# Designing a minibinder for a putative gamma-glutamylcyclotransferase

The target was a putative gamma-glutamylcyclotransferase: MTHLFTYGSLMFEDVWNRLVKGNYLSQKATLNGYARRSVKEDEYPVIFQADELVEGVVYYDINEEDMVILDTFEGEYYERKEVELLVKDELIRACVYVLKEKHFDIIDPKPWSEALFATEGIKRFLANYKGFA

The starting binder: MISKLEFIDAAIENLRFLYRQIQELKENGSGEEDREKREELEEKLRRMMAFNQRFMAENRVHFN

Modelled complex:
Amino acid sequence: MTHLFTYGSLMFEDVWNRLVKGNYLSQKATLNGYARRSVKEDEYPVIFQADELVEGVVYYDINEEDMVILDTFEGEYYERKEVELLVKDELIRACVYVLKEKHFDIIDPKPWSEALFATEGIKRFLANYKGFA
Amino acid sequence: MISKLEFIDAAIENLRFLYRQIQELKENGSGEEDREKREELEEKLRRMMAFNQRFMAENRVHFN
Repeated sequence: MTHLFTYGSLMFEDVWNRLVKGNYLSQKATLNGYARRSVKEDEYPVIFQADELVEGVVYYDINEEDMVILDTFEGEYYERKEVELLVKDELIRACVYVLKEKHFDIIDPKPWSEALFATEGIKRFLANYKGFA
Repeated sequence: MISKLEFIDAAIENLRFLYRQIQELKENGSGEEDREKREELEEKLRRMMAFNQRFMAENRVHFN
């Protein structure tokens, strides 16, 4: 059973529920020691180690079957790392998908806006996947 | 031609089906034939995962 910290598209149920079948408890969480940035010409963010904080959502006790799915769809660009999260003044261990250094060229230096993604970016994000010919 | 979402949905279903077959053999299988079948399915799962990882990278499909 694995706890997973999410910081972008997977924080949104419409995206999360497409990948996983389990019903998992979730909470807002803070990850210290990482920066979140936009991706060039795309709507989702990435994170990498830096002296910053990332606000996101942790999902608890993800089963092995769902982890196979998640690892499959994350595995080329991201490395799954163990981290500590702050949740309501408690530290918990979890995993997170962090951008591999060999792929840093996709980073747009501007911070990623969760608010803009929630209102308009998610529509464009989903539309990109519906337009595959 | 199918959409990226349709491809992803089908890929997920296939991965889950294969994973569940492997787990059934781990829990209920016995003997050489079942061990050989389980190992065959495990290799197929690894190949299917690698194929789908490549598809995601080539089509810039990211979830995080």

The structures, and the effect of every sequence change, came from computed predictions rather than measurements.

Trial 1. The binder received K4P+Y19F+Q53K. In its first helix, K4 touched target Y129 and F132, and Y19 hydrogen-bonded to target E64. In its second, Q53 touched target T72 and bonded to the backbone of D71. The variant was predicted to bind more strongly than the start and became the best design so far. P4 kept only target F132, F19 lay against target E64, E65 and V68 without the hydrogen bond, and K53 reached across target T72, G75 and E76. Lysine may have suited that acidic stretch, and proline the start of a helix, but no single substitution could take the credit.

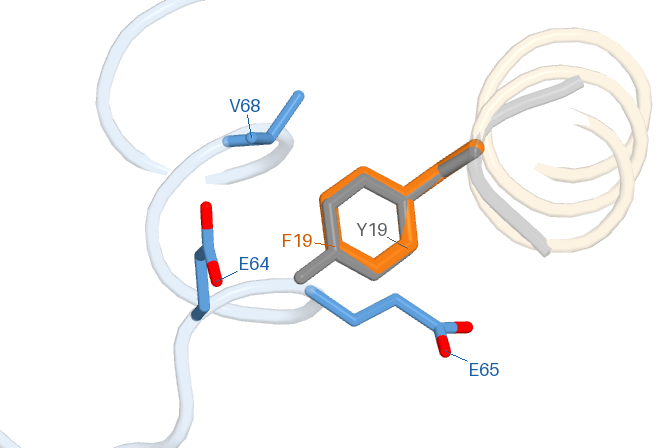
Y19F beside target E64, E65 and V68, with the old side chain gray, the new one orange and the target's residues blue. Throughout, dashed lines are the polar contacts of just the one model drawn; the text follows the consensus of the predictions, so the two can differ.

Trial 2. V61I enlarged a valine in the binder's C-terminal loop that rested on target Y129. In the prediction, the substitution seemed neutral for binding, and it was not kept. I61 met the same tyrosine, so the extra carbon apparently added little.

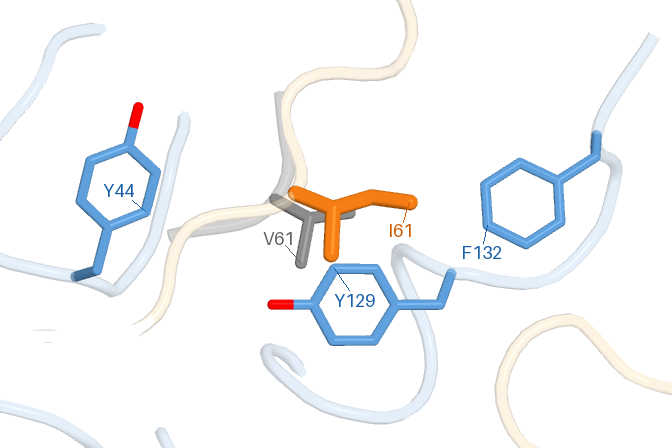
V61I with target Y44, Y129 and F132.

Trial 3. A57E replaced a second-helix alanine that touched target Y77. Predicted binding was impaired, and alanine stayed. E57 still touched that tyrosine but gained no partner for its charge, which may have been unwelcome so near the target's E76.

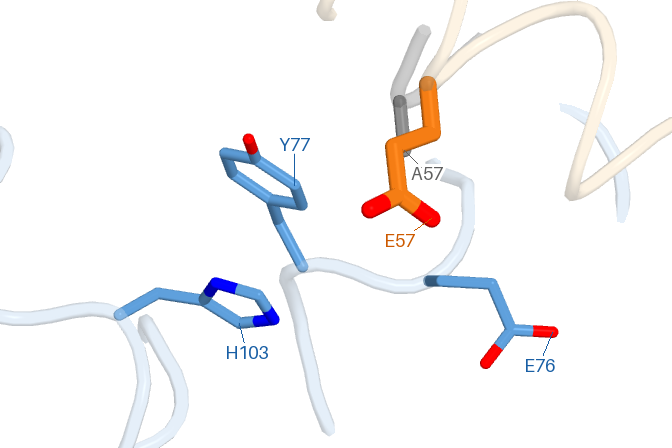
A57E near target E76, Y77 and H103.

Trial 4. F19Y restored the hydroxyl to the ring lying against target E64, E65 and V68. This variant was modelled as about as effective a binder as the best design so far, which kept F19. Y19 touched the same residues without recovering its hydrogen bond. The hydroxyl seemed unimportant, suggesting that the gain in trial 1 came from K4P, Q53K or both.

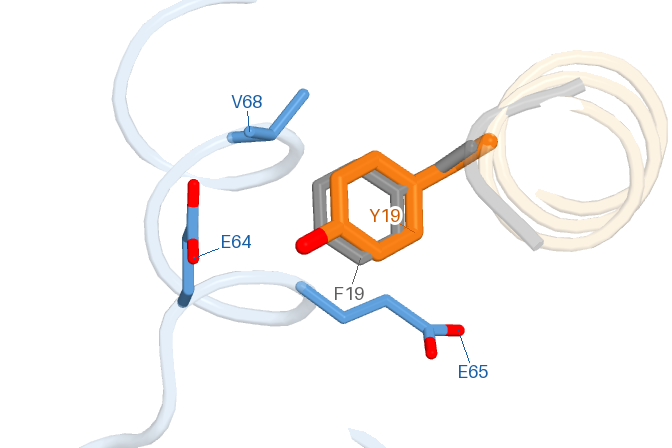
F19Y alongside target E64, E65 and V68.

Trial 5. Next came R16K+Q23R+F63Y. Binder R16 formed salt bridges with target E65 and D66 and bonded to the backbone of L19. Q23 grazed target E64, while F63 nestled among target L10, V15, L19, F73 and F125. The combination seemed to hurt predicted binding badly and was dropped. K16 kept only a contact with target I69, R23 paired with target E65, and Y63 had the same neighbours as before. Losing arginine's polar network or putting a hydroxyl in a greasy pocket could each have been costly.

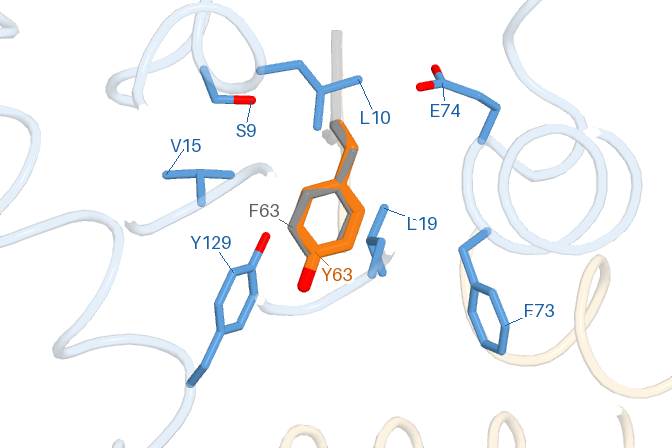
F63Y among target residues including L10, V15, L19 and F73.

Trial 6. L15Y changed a first-helix leucine that sat against target I69, T72 and F73. Modelled binding suffered, so leucine remained. Y15 lay against target E65, V68 and I69 instead, bonding to the backbone of E65, and binder F19 lost touch with target E64 and V68. The larger ring probably fitted leucine's spot poorly and crowded its neighbour.

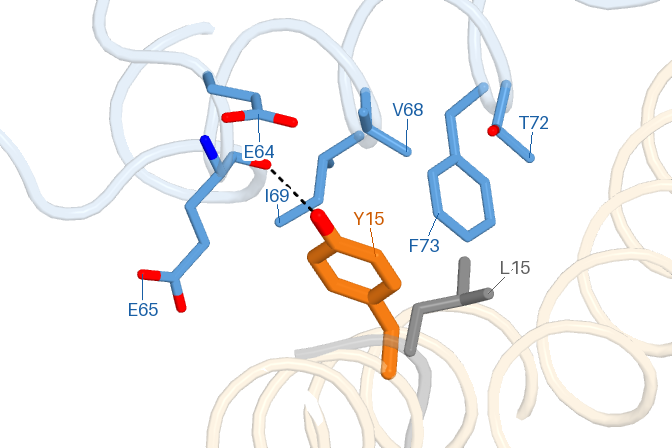
L15Y with target E64, E65, V68, I69, T72 and F73.

Trial 7. I8V+A57Q+H62R altered residues that all met aromatic rings. I8 touched target F73, A57 touched target Y77, and H62 sat among target Y44, Y77 and Y78, hydrogen-bonding to the last. The variant was a weaker predicted binder than the best design so far and was set aside. V8 and Q57 kept their partners. R62 gained a salt bridge to target D42 but left Y77 and Y78, making it a plausible culprit, though this trial could not isolate it.

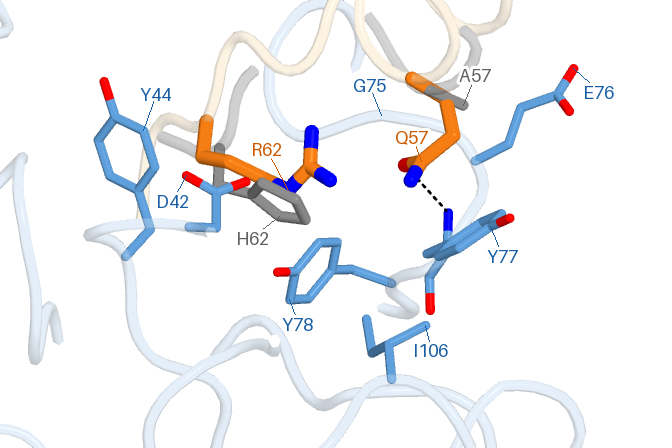
H62R and A57Q near target residues including D42, Y44, Y77 and Y78.

Trial 8. The substitutions were K53N+R54W+V61D. Binder K53 lay across target T72, G75 and E76, R54 brushed target E76, and V61 rested on target Y129. Together they seemed to damage computed binding severely, and none was kept. The binder could not be placed reliably, so there were no new contacts to interpret. Removing positive charges near an acidic loop may have mattered, as may putting a charge at a hydrophobic contact.

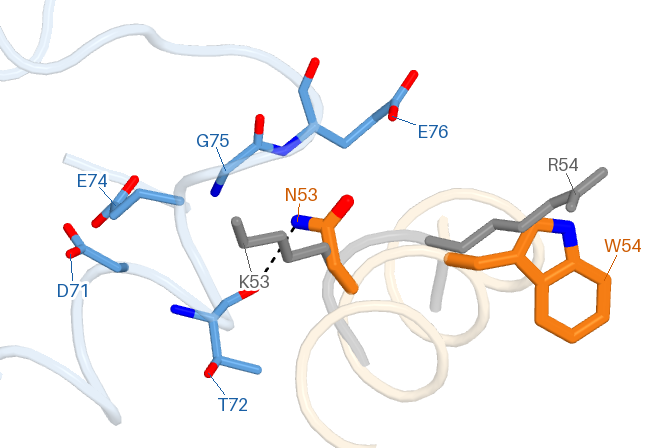
K53N and R54W with target D71, T72, E74, G75 and E76.

Trial 9. S3T added a methyl group to a serine near the binder's N-terminus that hydrogen-bonded to the backbone of target Y129. Predicted binding was preserved, and the design stayed as it was. T3 made no lasting contact with the target, which suggested that the bond had contributed little.

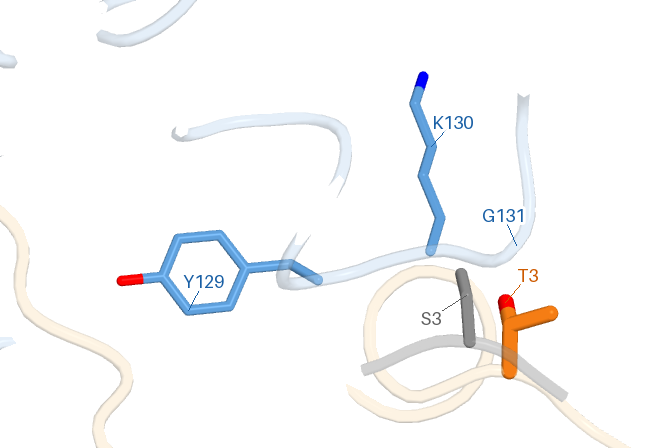
S3T beside target Y129, K130 and G131.

Trial 10. E33A trimmed a second-helix glutamate that had no consistent partner on the target. The variant was expected to bind about as well as the best design so far and was not adopted. A33 also stayed clear of the target, so the position probably had little say in the interface.

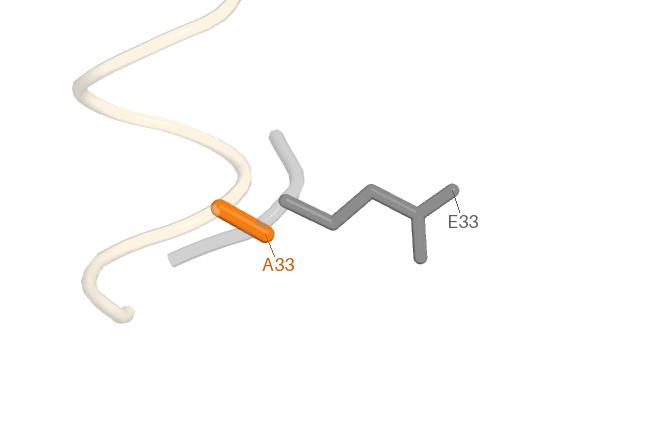
E33A, with no target residue close enough to draw.

Trial 11. L5Q put a polar side chain in place of a first-helix leucine touching target R18 and Y129. It appeared to leave modelled binding about level, and leucine was retained. Q5 hydrogen-bonded to target R18 instead of making those contacts, and the new bond may have roughly offset the lost packing.

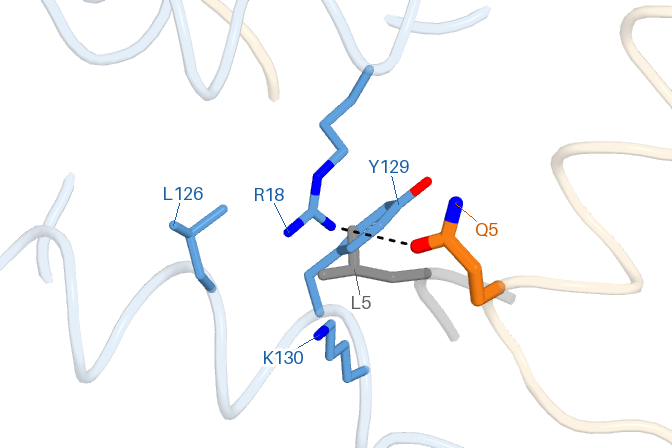
L5Q with target R18, L126, Y129 and K130.

Trial 12. M56V shortened a second-helix methionine that lay against target F73 and G75. Predicted binding improved, and this became the best design so far. V56 kept only the contact with target F73, and nothing new appeared elsewhere, so the contacts did not explain the gain. Perhaps a compact, less flexible side chain settled more easily against the ring.

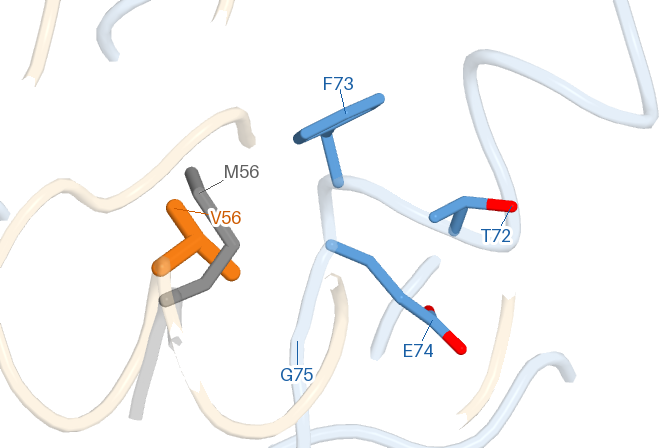
M56V beside target T72, F73, E74 and G75.

Trial 13. A57E was tried again, now next to V56, with the alanine still touching target Y77. The variant was predicted to bind more weakly than the best design so far and was discarded. E57 pressed against target E76 as well as Y77, while binder H62 lost its contact with target Y77 and its bonds to S9 and Y78. Charge repulsion could account for both glutamate trials.

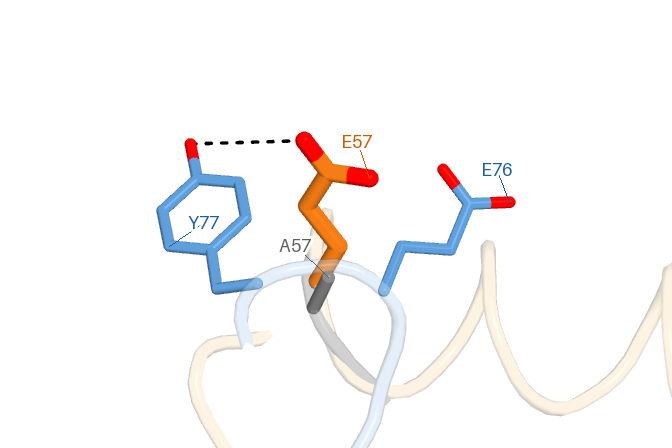
A57E next to target E76 and Y77.

Trial 14. I8V+V61I+H62R changed the isoleucine on target F73, the valine on target Y129 and the histidine among target Y44, Y77 and Y78. The set seemed to hurt predicted binding and was not carried forward. V8 held its contact, I61 only skimmed target F73, and R62 again traded target Y77 and Y78 for D42. The substitutions shared with trial 7, I8V and H62R, were the natural suspects.

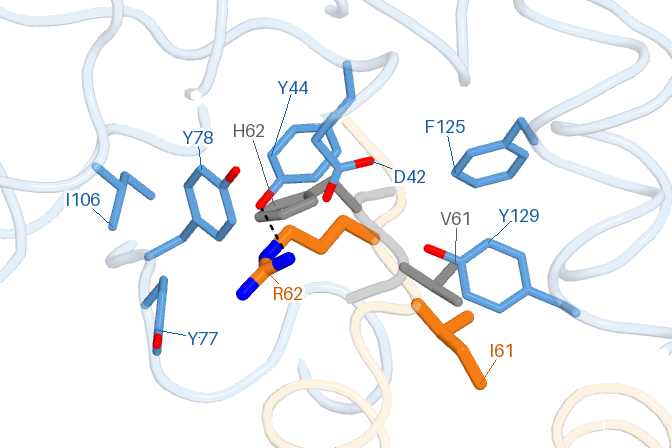
H62R and V61I with target residues including D42, Y44, Y77, Y78 and Y129.

Trial 15. H62R was made alone, replacing the histidine that sat in the target's tyrosine cluster and hydrogen-bonded to Y78. Computed binding was impaired, and histidine stayed. R62 kept target Y44 and a backbone bond to S9, and paired with D42, but gave up Y77 and Y78. Binder R60 also lost its own salt bridge to target D42. The site apparently valued a compact, hydrogen-bonding ring above a long charged side chain.

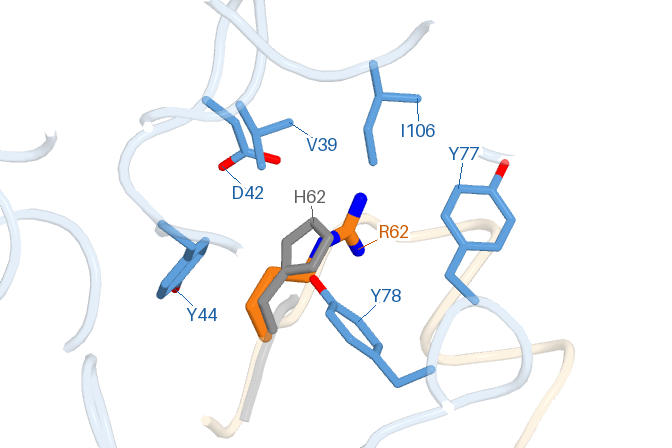
H62R among target V39, D42, Y44, Y77, Y78 and I106.

Trial 16. A11G+E24D+H62R combined that substitution in the tyrosine cluster with two in the first helix, where A11 grazed target F73 and E24 had no regular target contact. This variant was a weaker binder in the prediction and was passed over. G11 and D24 remained as peripheral as their predecessors, and R62 made its familiar exchange of partners. H62R alone could have explained the decline, though glycine and aspartate also tend to loosen helices.

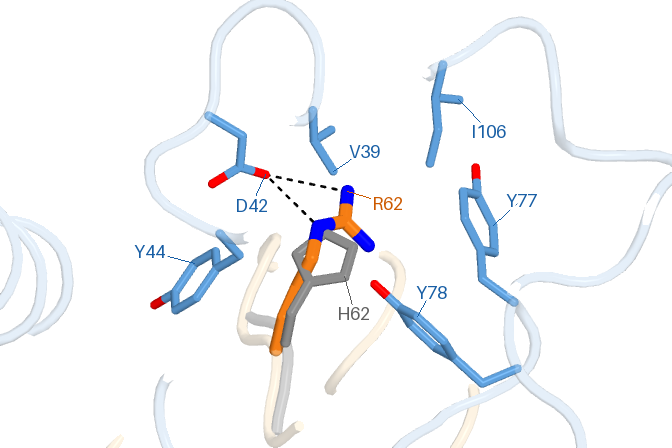
H62R with nearby target residues including D42, Y44, Y77 and Y78.

Trial 17. The binder received E6M+I8L+L45A. I8 rested on target F73, while E6 and L45 made only glancing contact with target N128 and V68, respectively. The combination seemed to weaken predicted binding greatly and was dropped. L8 touched target F73 and Y129, and neither M6 nor A45 held a contact. Binder F19, R20 and M49 lost packing against target E64, E65 and V68, respectively. The helices may have shifted, but no one substitution could be blamed.

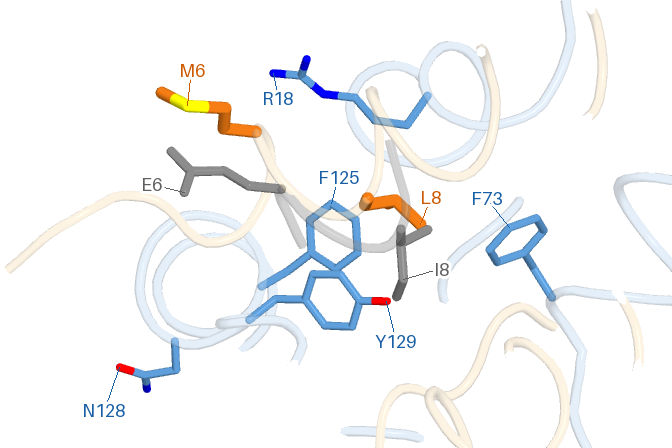
I8L and E6M near target R18, F73, F125, N128 and Y129.

Trial 18. N52Y enlarged a second-helix asparagine that touched target F73. Modelled binding was reduced, so asparagine remained. Y52 met target T72 instead, binder L15 also lost target F73, and binder H62 lost its bonds to target S9 and Y78. The ring was probably too bulky for this part of the interface.

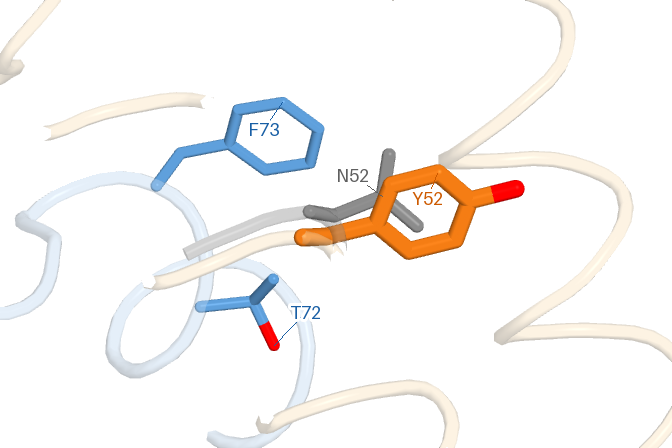
N52Y beside target T72 and F73.

Trial 19. L15F put a ring with no hydroxyl in place of the leucine touching target I69, T72 and F73. The variant was predicted to be a far weaker binder than the best design so far and was not kept. F15 lay against target V68 and I69, while binder F19 lost target V68, and binder R16 and R20 lost packing against target E65. Both aromatic replacements had left target T72 and F73, pointing to a problem of shape. Tyrosine's hydrogen bond may have softened its penalty.

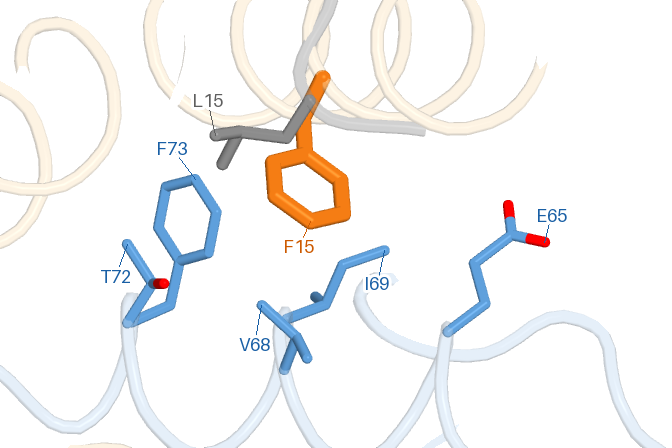
L15F with target E65, V68, I69, T72 and F73.

The best design overall came from trial 12. It carried K4P+Y19F+Q53K+M56V and was predicted to bind far better than the start, with a confidently modelled interface.

Its sequence: MISPLEFIDAAIENLRFLFRQIQELKENGSGEEDREKREELEEKLRRMMAFNKRFVAENRVHFN

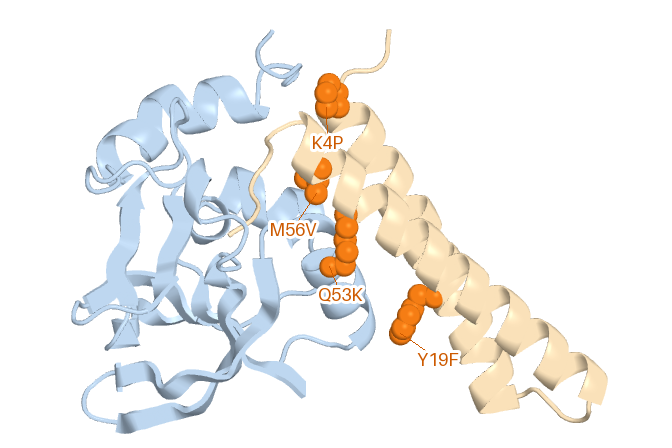
The final complex, with the target pale blue, the binder pale orange and the side chains that differ from the start as orange spheres.

What did this target want from a binder? The predictions favored modestly sized side chains around target F73, supplied by binder I8, I12, L15, N52 and V56. Valine did better than methionine at position 56, whereas aromatic rings at 15 or 52 did worse. At binder position 19, phenylalanine and tyrosine served about equally.

Around that centre, the favored design matched the target's charges. Binder R16 and R20 met the acidic patch at target E65 and D66, K53 paired with target E74 in the final model, and R60 paired with target D42. Binder D9 and E13 answered target R18 and K21. In the binder's tail, H62 sat among the target's tyrosines, F63 filled a hydrophobic pocket, and N64 hydrogen-bonded to target Y7, G8 and S9. Of these charged and tail residues, only H62 was changed alone, so the other preferences were less certain.

The predictions argued against bulky rings at binder positions 15 and 52, glutamate at 57 and arginine at 62. They favored keeping a close fit against the target's aromatic rings, even where giving it up bought a new hydrogen bond or salt bridge.